Researcher: The target is a BON domain-containing protein from Planctomycetota: MHTTDIDIELQLRAMFLVMRLPSLEKITVKVEDSLVELGGSVLTYFEKNVCEDCCRRIEGVLSIHNNIHIEKVHGPQ

The starting nanobody, numbered sequentially along its chain, is: EVQLVESGGGLVQAGGSLRLFCAASGFTIGNNDMAWLRQAPGKRREWVALILASGLSAYADSVKDRFTISRDNAKNTVSLQMNSLKPEDTAIYFCARWGNGRIDLWGQGTQVTVSS

Modeller: Every structure and binding outcome here is a computational prediction, not an assay result.

Researcher: The binder's L50, in CDR2, packs against target A14. Which predicted bin does L50V belong in: stronger binder, weaker binder or no change?

Modeller: Weaker, by a large predicted margin, so L50 stays. The mutant has no reliable docked arrangement. Valine is shorter and branches next to the backbone, so it may fall short of the target's helix.

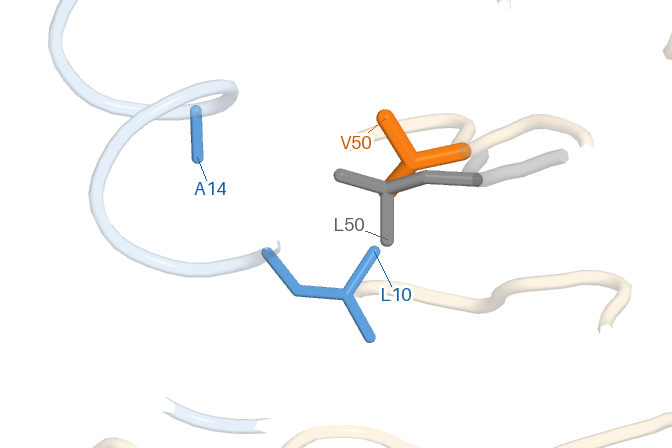
L50V beside target L10 and A14, with the old side chain gray, the new one orange and target residues blue. In every panel, a dashed line is a polar contact in that particular model; the text follows the consensus of the predictions, so the two can differ.

Researcher: Binder N32, in CDR1, has no lasting target contact. Is N32Y predicted to bind more tightly or more loosely than the best design so far?

Modeller: Neither; predicted affinity is about the same, and N32 remains. Tyrosine finds no steady partner either, so its ring probably lies outside the interface.

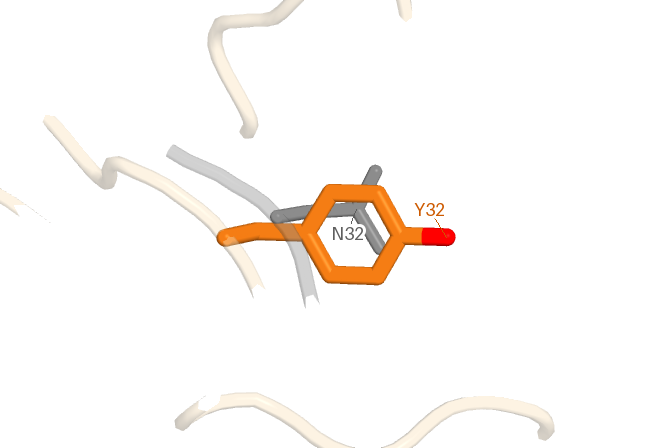
N32Y, with no target residue near enough to draw.

Researcher: R102 in CDR3 rests against target D7. Would R102Y make modelled binding worse or better?

Modeller: Worse in the prediction, so arginine stays. The mutant's placement is uncertain. A positive side chain plausibly suits the acidic D7, even without a defined salt bridge, and tyrosine gives up that charge.

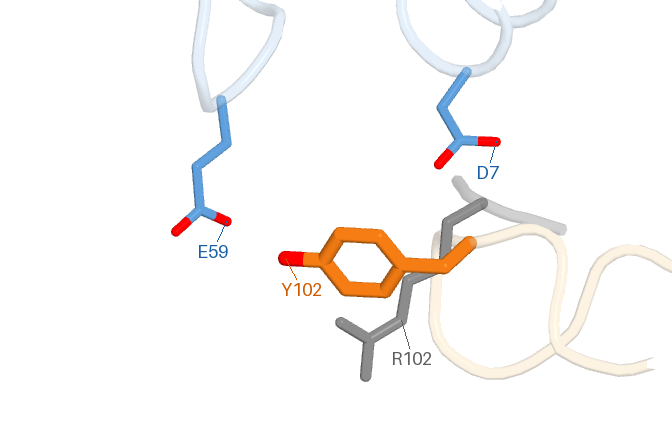
R102Y overlaid on the earlier design's pose, with target D7 and E59.

Researcher: Back at binder L50, which touches target A14, the claim is that L50Y and the best design so far bind about equally. True or false in the predictions?

Modeller: False; it is predicted to bind far worse and is dropped. With no dependable complex, I can only infer a cause: tyrosine may push its polar hydroxyl into a greasy spot with no hydrogen-bond partner.

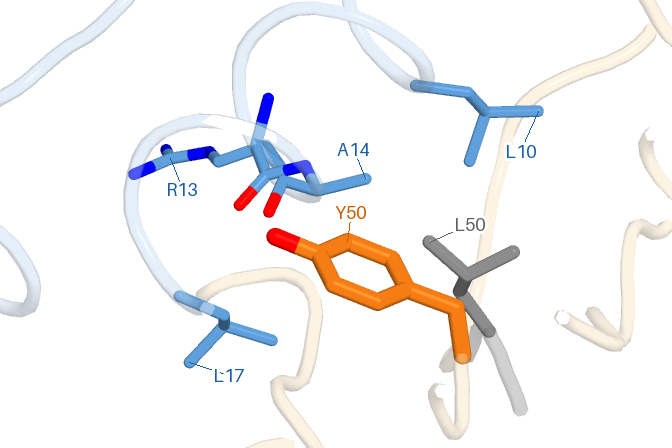
L50Y with target L10, R13, A14 and L17.

Researcher: I29 in CDR1 makes no consistent contact with the target. Does I29V reduce predicted affinity?

Modeller: No, predicted affinity barely moves, and I29 is retained. Valine also stays clear of the target, so losing one carbon here probably goes unnoticed at the interface.

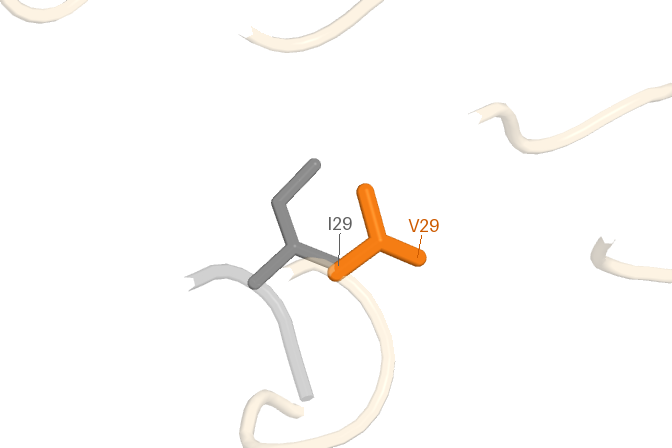
I29V, with no target residue within drawing range.

Researcher: With L50F, again replacing the leucine against target A14, is the binder predicted to become less sticky toward the target?

Modeller: No, it is predicted to become stickier, and this is now the best design so far. F50 spans target L10, R13, A14 and L17. Binder L56 also picks up target V18, while binder R44 loses its salt bridge to target E32. The ring probably covers more of the helix's nonpolar face than leucine or valine can. Tyrosine differs only by its hydroxyl, which points to that group as its problem.

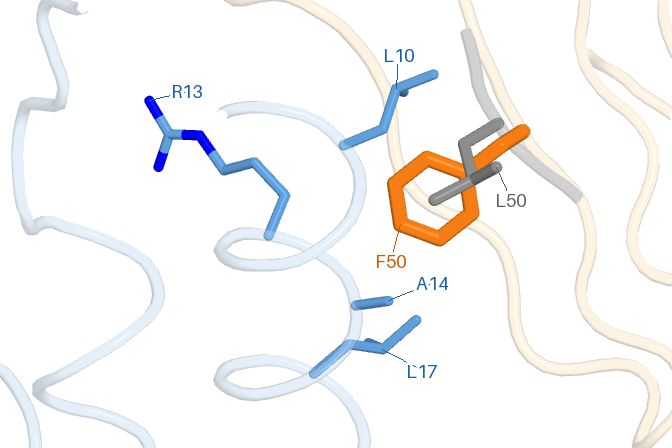
L50F with target L10, R13, A14 and L17.

Researcher: G101 in CDR3 hydrogen-bonds through its backbone to target Q11. On top of L50F, is G101Y a predicted stronger binder, a weaker one or no change?

Modeller: A weaker binder in the prediction, so glycine stays. Y101 keeps the backbone bond and adds packing against Q11, so the contacts don't explain the decline. Touching more of the target need not help.

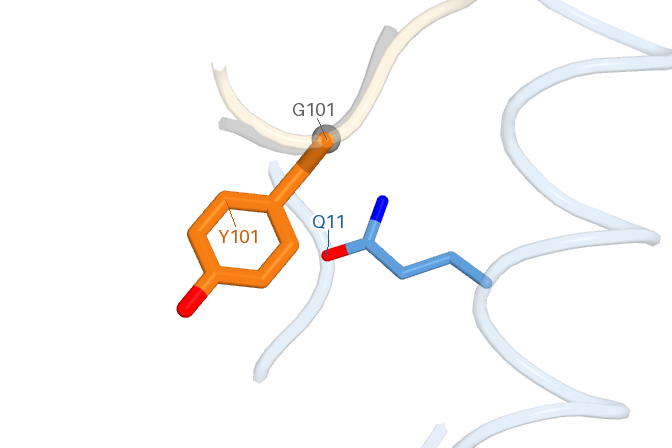
G101Y next to target Q11.

Researcher: In the best design so far, CDR2's L52 only grazes target A14, L17 and V18. Is L52V expected to be tighter or looser?

Modeller: Far looser, as modelled, and it is set aside. The mutant settles into no convincing binding position. Leucine's light contacts don't explain so large a loss, though its shape may help seat CDR2 against the helix.

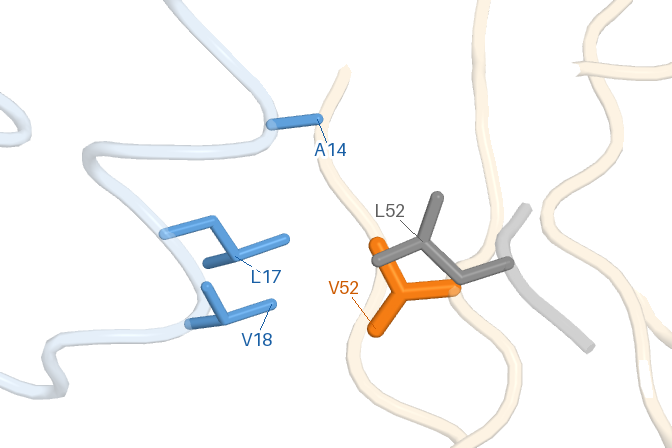
L52V with target A14, L17 and V18.

Researcher: Suppose G101, with its backbone bond to target Q11, takes the substitution G101H. Would predicted binding be better or worse?

Modeller: Neither; it is predicted to be about level, so G101 remains. Histidine preserves the backbone bond, adds another hydrogen bond to Q11 and packs against it. That polar contact may offset a cost of replacing flexible glycine, which tyrosine's packing does not.

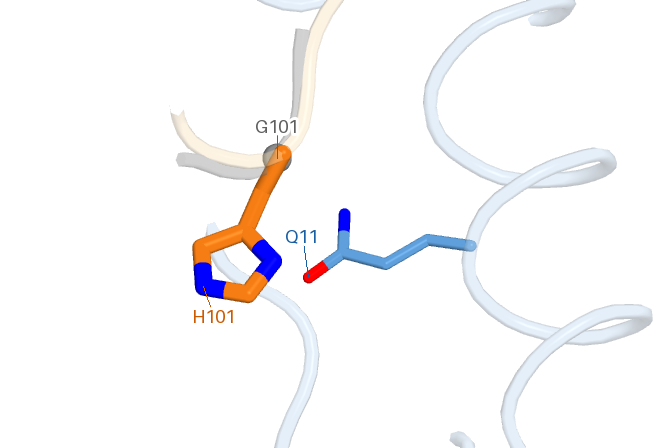
G101H next to target Q11.

Researcher: L52Y replaces the leucine that brushes target A14, L17 and V18. True or false: its predicted binding roughly matches the best design so far?

Modeller: False; predicted binding is far worse, and L52 stays. No trustworthy complex emerges. Since both a smaller and a larger residue do badly, this position probably needs something close to leucine's size and shape.

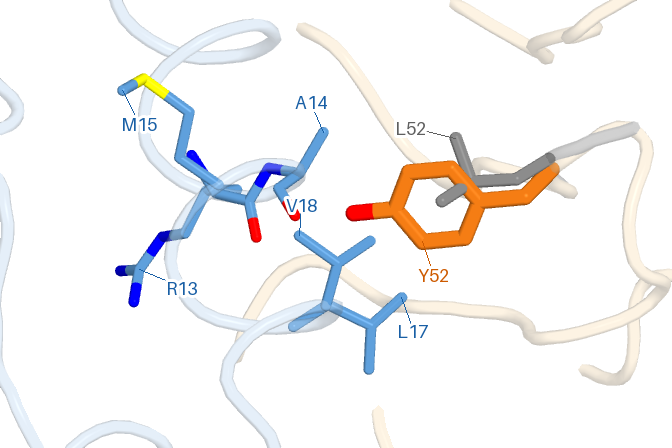
L52Y overlaid on the earlier design's pose, with target R13, A14, M15, L17 and V18.

Researcher: I103 in CDR3 packs against target L10, and its backbone hydrogen-bonds to target D7. Does I103F lower the computed affinity?

Modeller: Yes, computed affinity falls sharply, so it is not kept. The mutant cannot be placed with confidence. A broad, rigid ring may crowd the space by L10 and pull the backbone away from D7.

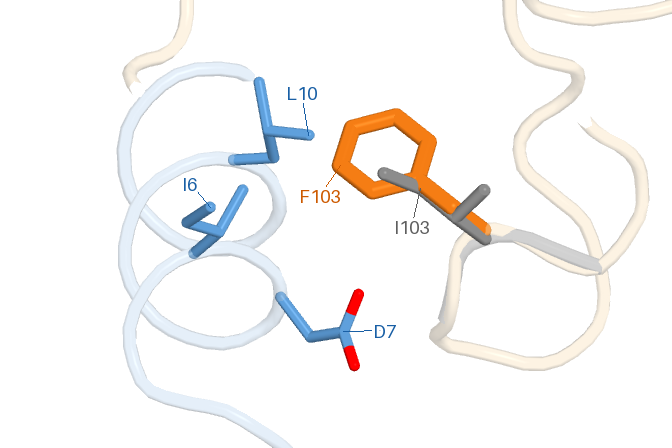
I103F overlaid on the earlier design's pose, with target I6, D7 and L10.

Researcher: And I103M, at that same contact with target D7 and L10? Is the binder expected to become less sticky?

Modeller: No, it is expected to be about equally sticky, and isoleucine stays. Methionine maintains both interactions, although binder R102 loses its packing on D7. A flexible nonpolar chain can probably adapt to a space that phenylalanine cannot.

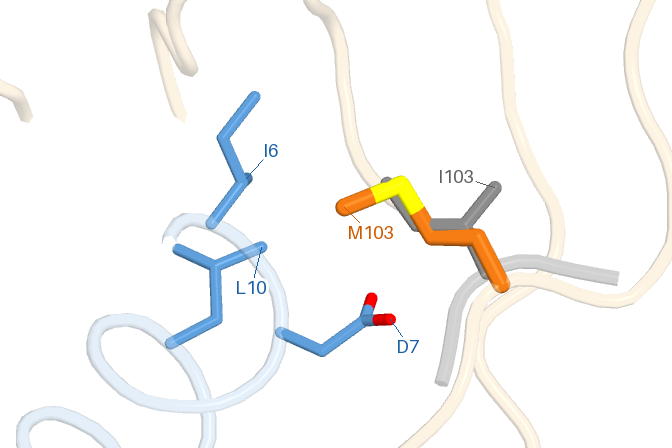
I103M with target I6, D7 and L10.

Researcher: D33 in CDR1 has no stable contact with the target. How do the predictions sort D33M: stronger, weaker or unchanged?

Modeller: It is a stronger predicted binder, and it joins L50F in the best design so far. M33 reaches target L10 and A14. Binder W98 gains contact with target D7 but leaves A14, and binder L56 lets go of target V18. The likely benefit is replacing a charge beside a hydrophobic patch with a longer, nonpolar chain that helps cover it.

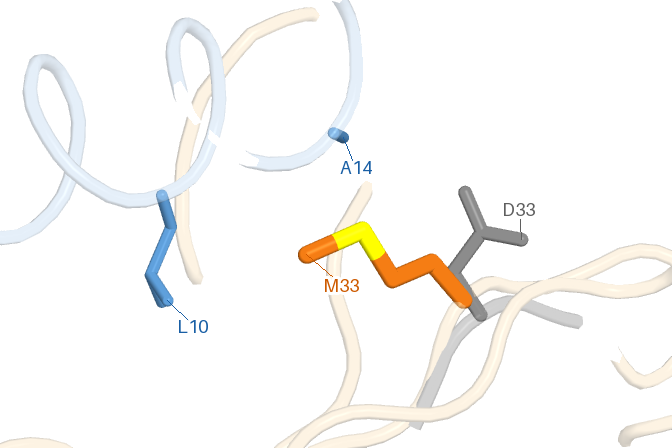
D33M with target L10 and A14.

Researcher: A53 in CDR2 doesn't steadily touch the target. Relative to L50F/D33M, is A53P modelled as tighter or looser?

Modeller: Neither; modelled affinity is similar, and A53 is retained. Proline makes no lasting contact, and binder W98 loses its packing on target D7. The loop seems to tolerate a stiffer backbone without profiting from it.

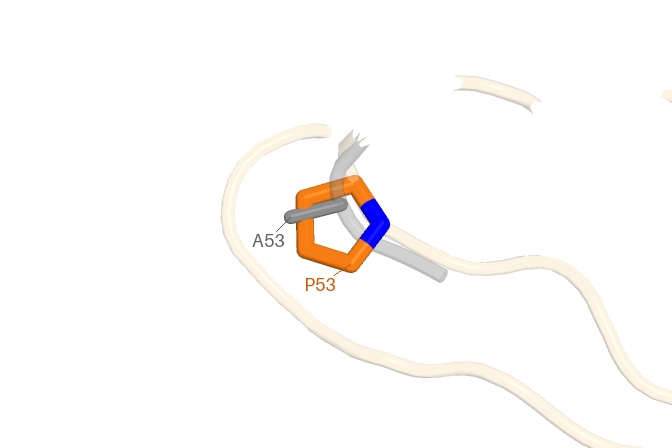
A53P, with no target residue close enough to show.

Researcher: W98 in CDR3 now lies against target D7, L10 and Q11. Would W98L improve or worsen predicted binding?

Modeller: It improves predicted binding, making L50F/D33M/W98L the best design so far. L98 touches only L10, but binder G101 regains its backbone hydrogen bond to Q11, which had lapsed in the preceding design. With M33 now on the same patch, a smaller side chain may let CDR3 settle better against the helix.

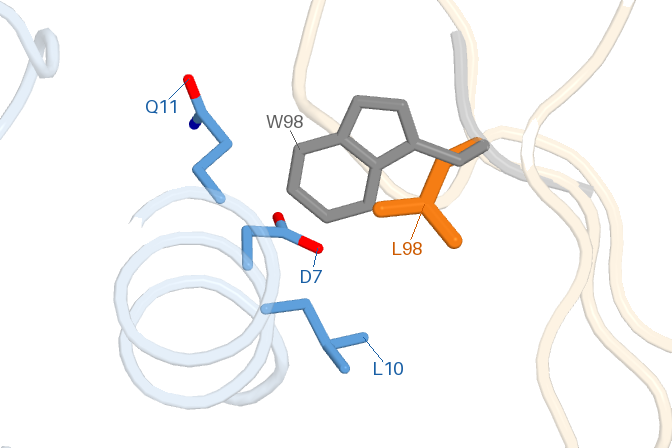
W98L with target D7, L10 and Q11.

Researcher: The neighboring G99 has no persistent target contact. Claim: G99L and the best design so far are predicted to bind about equally. True or false?

Modeller: True, the predictions are about equal, so G99 stays. Leucine finds no steady contact either, and a hydrophobic side chain presumably offers little with nothing to pack against.

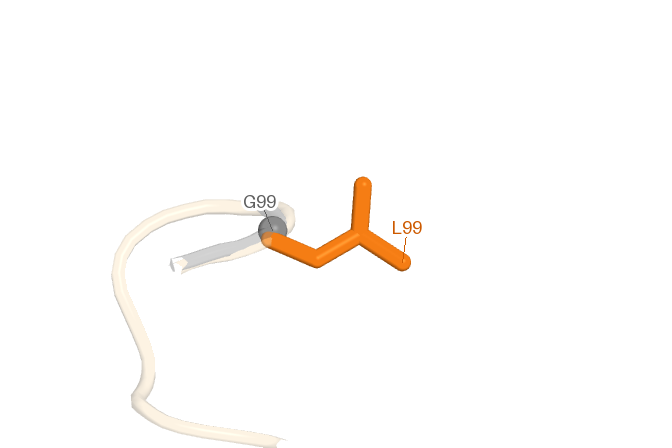
G99L, with no target residue near enough to appear.

Researcher: S57 in CDR2 just skims target L17. Does S57I cut predicted affinity?

Modeller: No, predicted affinity is essentially unchanged, and serine remains. Isoleucine likewise only skims L17, although binder L56 gains contact with target V18. This position is probably too peripheral for extra nonpolar surface to matter.

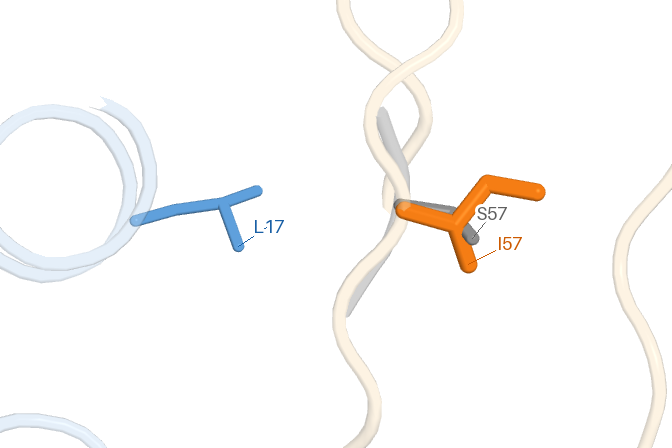
S57I next to target L17.

Researcher: Which design comes out best overall?

Modeller: D33M/L50F/W98L, which has a confidently modelled interface and is predicted to bind far better than the starting nanobody. Its sequence is: EVQLVESGGGLVQAGGSLRLFCAASGFTIGNNMMAWLRQAPGKRREWVAFILASGLSAYADSVKDRFTISRDNAKNTVSLQMNSLKPEDTAIYFCARLGNGRIDLWGQGTQVTVSS

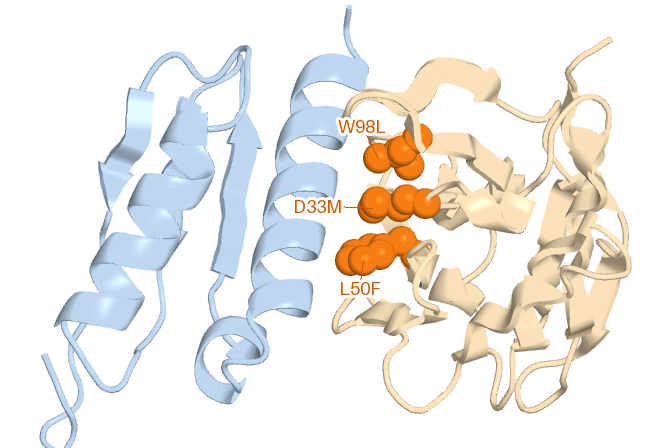
The whole final complex, with the target pale blue, the binder pale orange and side chains that differ from the start as orange spheres.

Researcher: What does this target want from a binder?

Modeller: The predictions favor well-fitted nonpolar cover along the target's helical face, from I6 to L17. Binder F50 lies across L10, R13, A14 and L17, with M33 on L10 and A14, and L98 and I103 also on L10. Binder L52 and L56 cover L17. The framework contributes too: L37 and R45 meet target I6, while W47 packs against E9, L10 and R13 and hydrogen-bonds to E9. CDR3 supplies backbone hydrogen bonds from G101 to Q11 and from I103 to D7, with R102 beside that aspartate.

On the binder, the predictions prefer phenylalanine at 50, methionine over aspartate at 33, leucine at 52 and 98, arginine at 102, and isoleucine or methionine at 103. Glycine and histidine serve about equally at 101. They disfavor valine or tyrosine at 50 and 52, tyrosine at 101 and 102, and phenylalanine at 103. The substitutions at 29, 32, 53, 57 and 99, which touch the target little or not at all, make little predicted difference.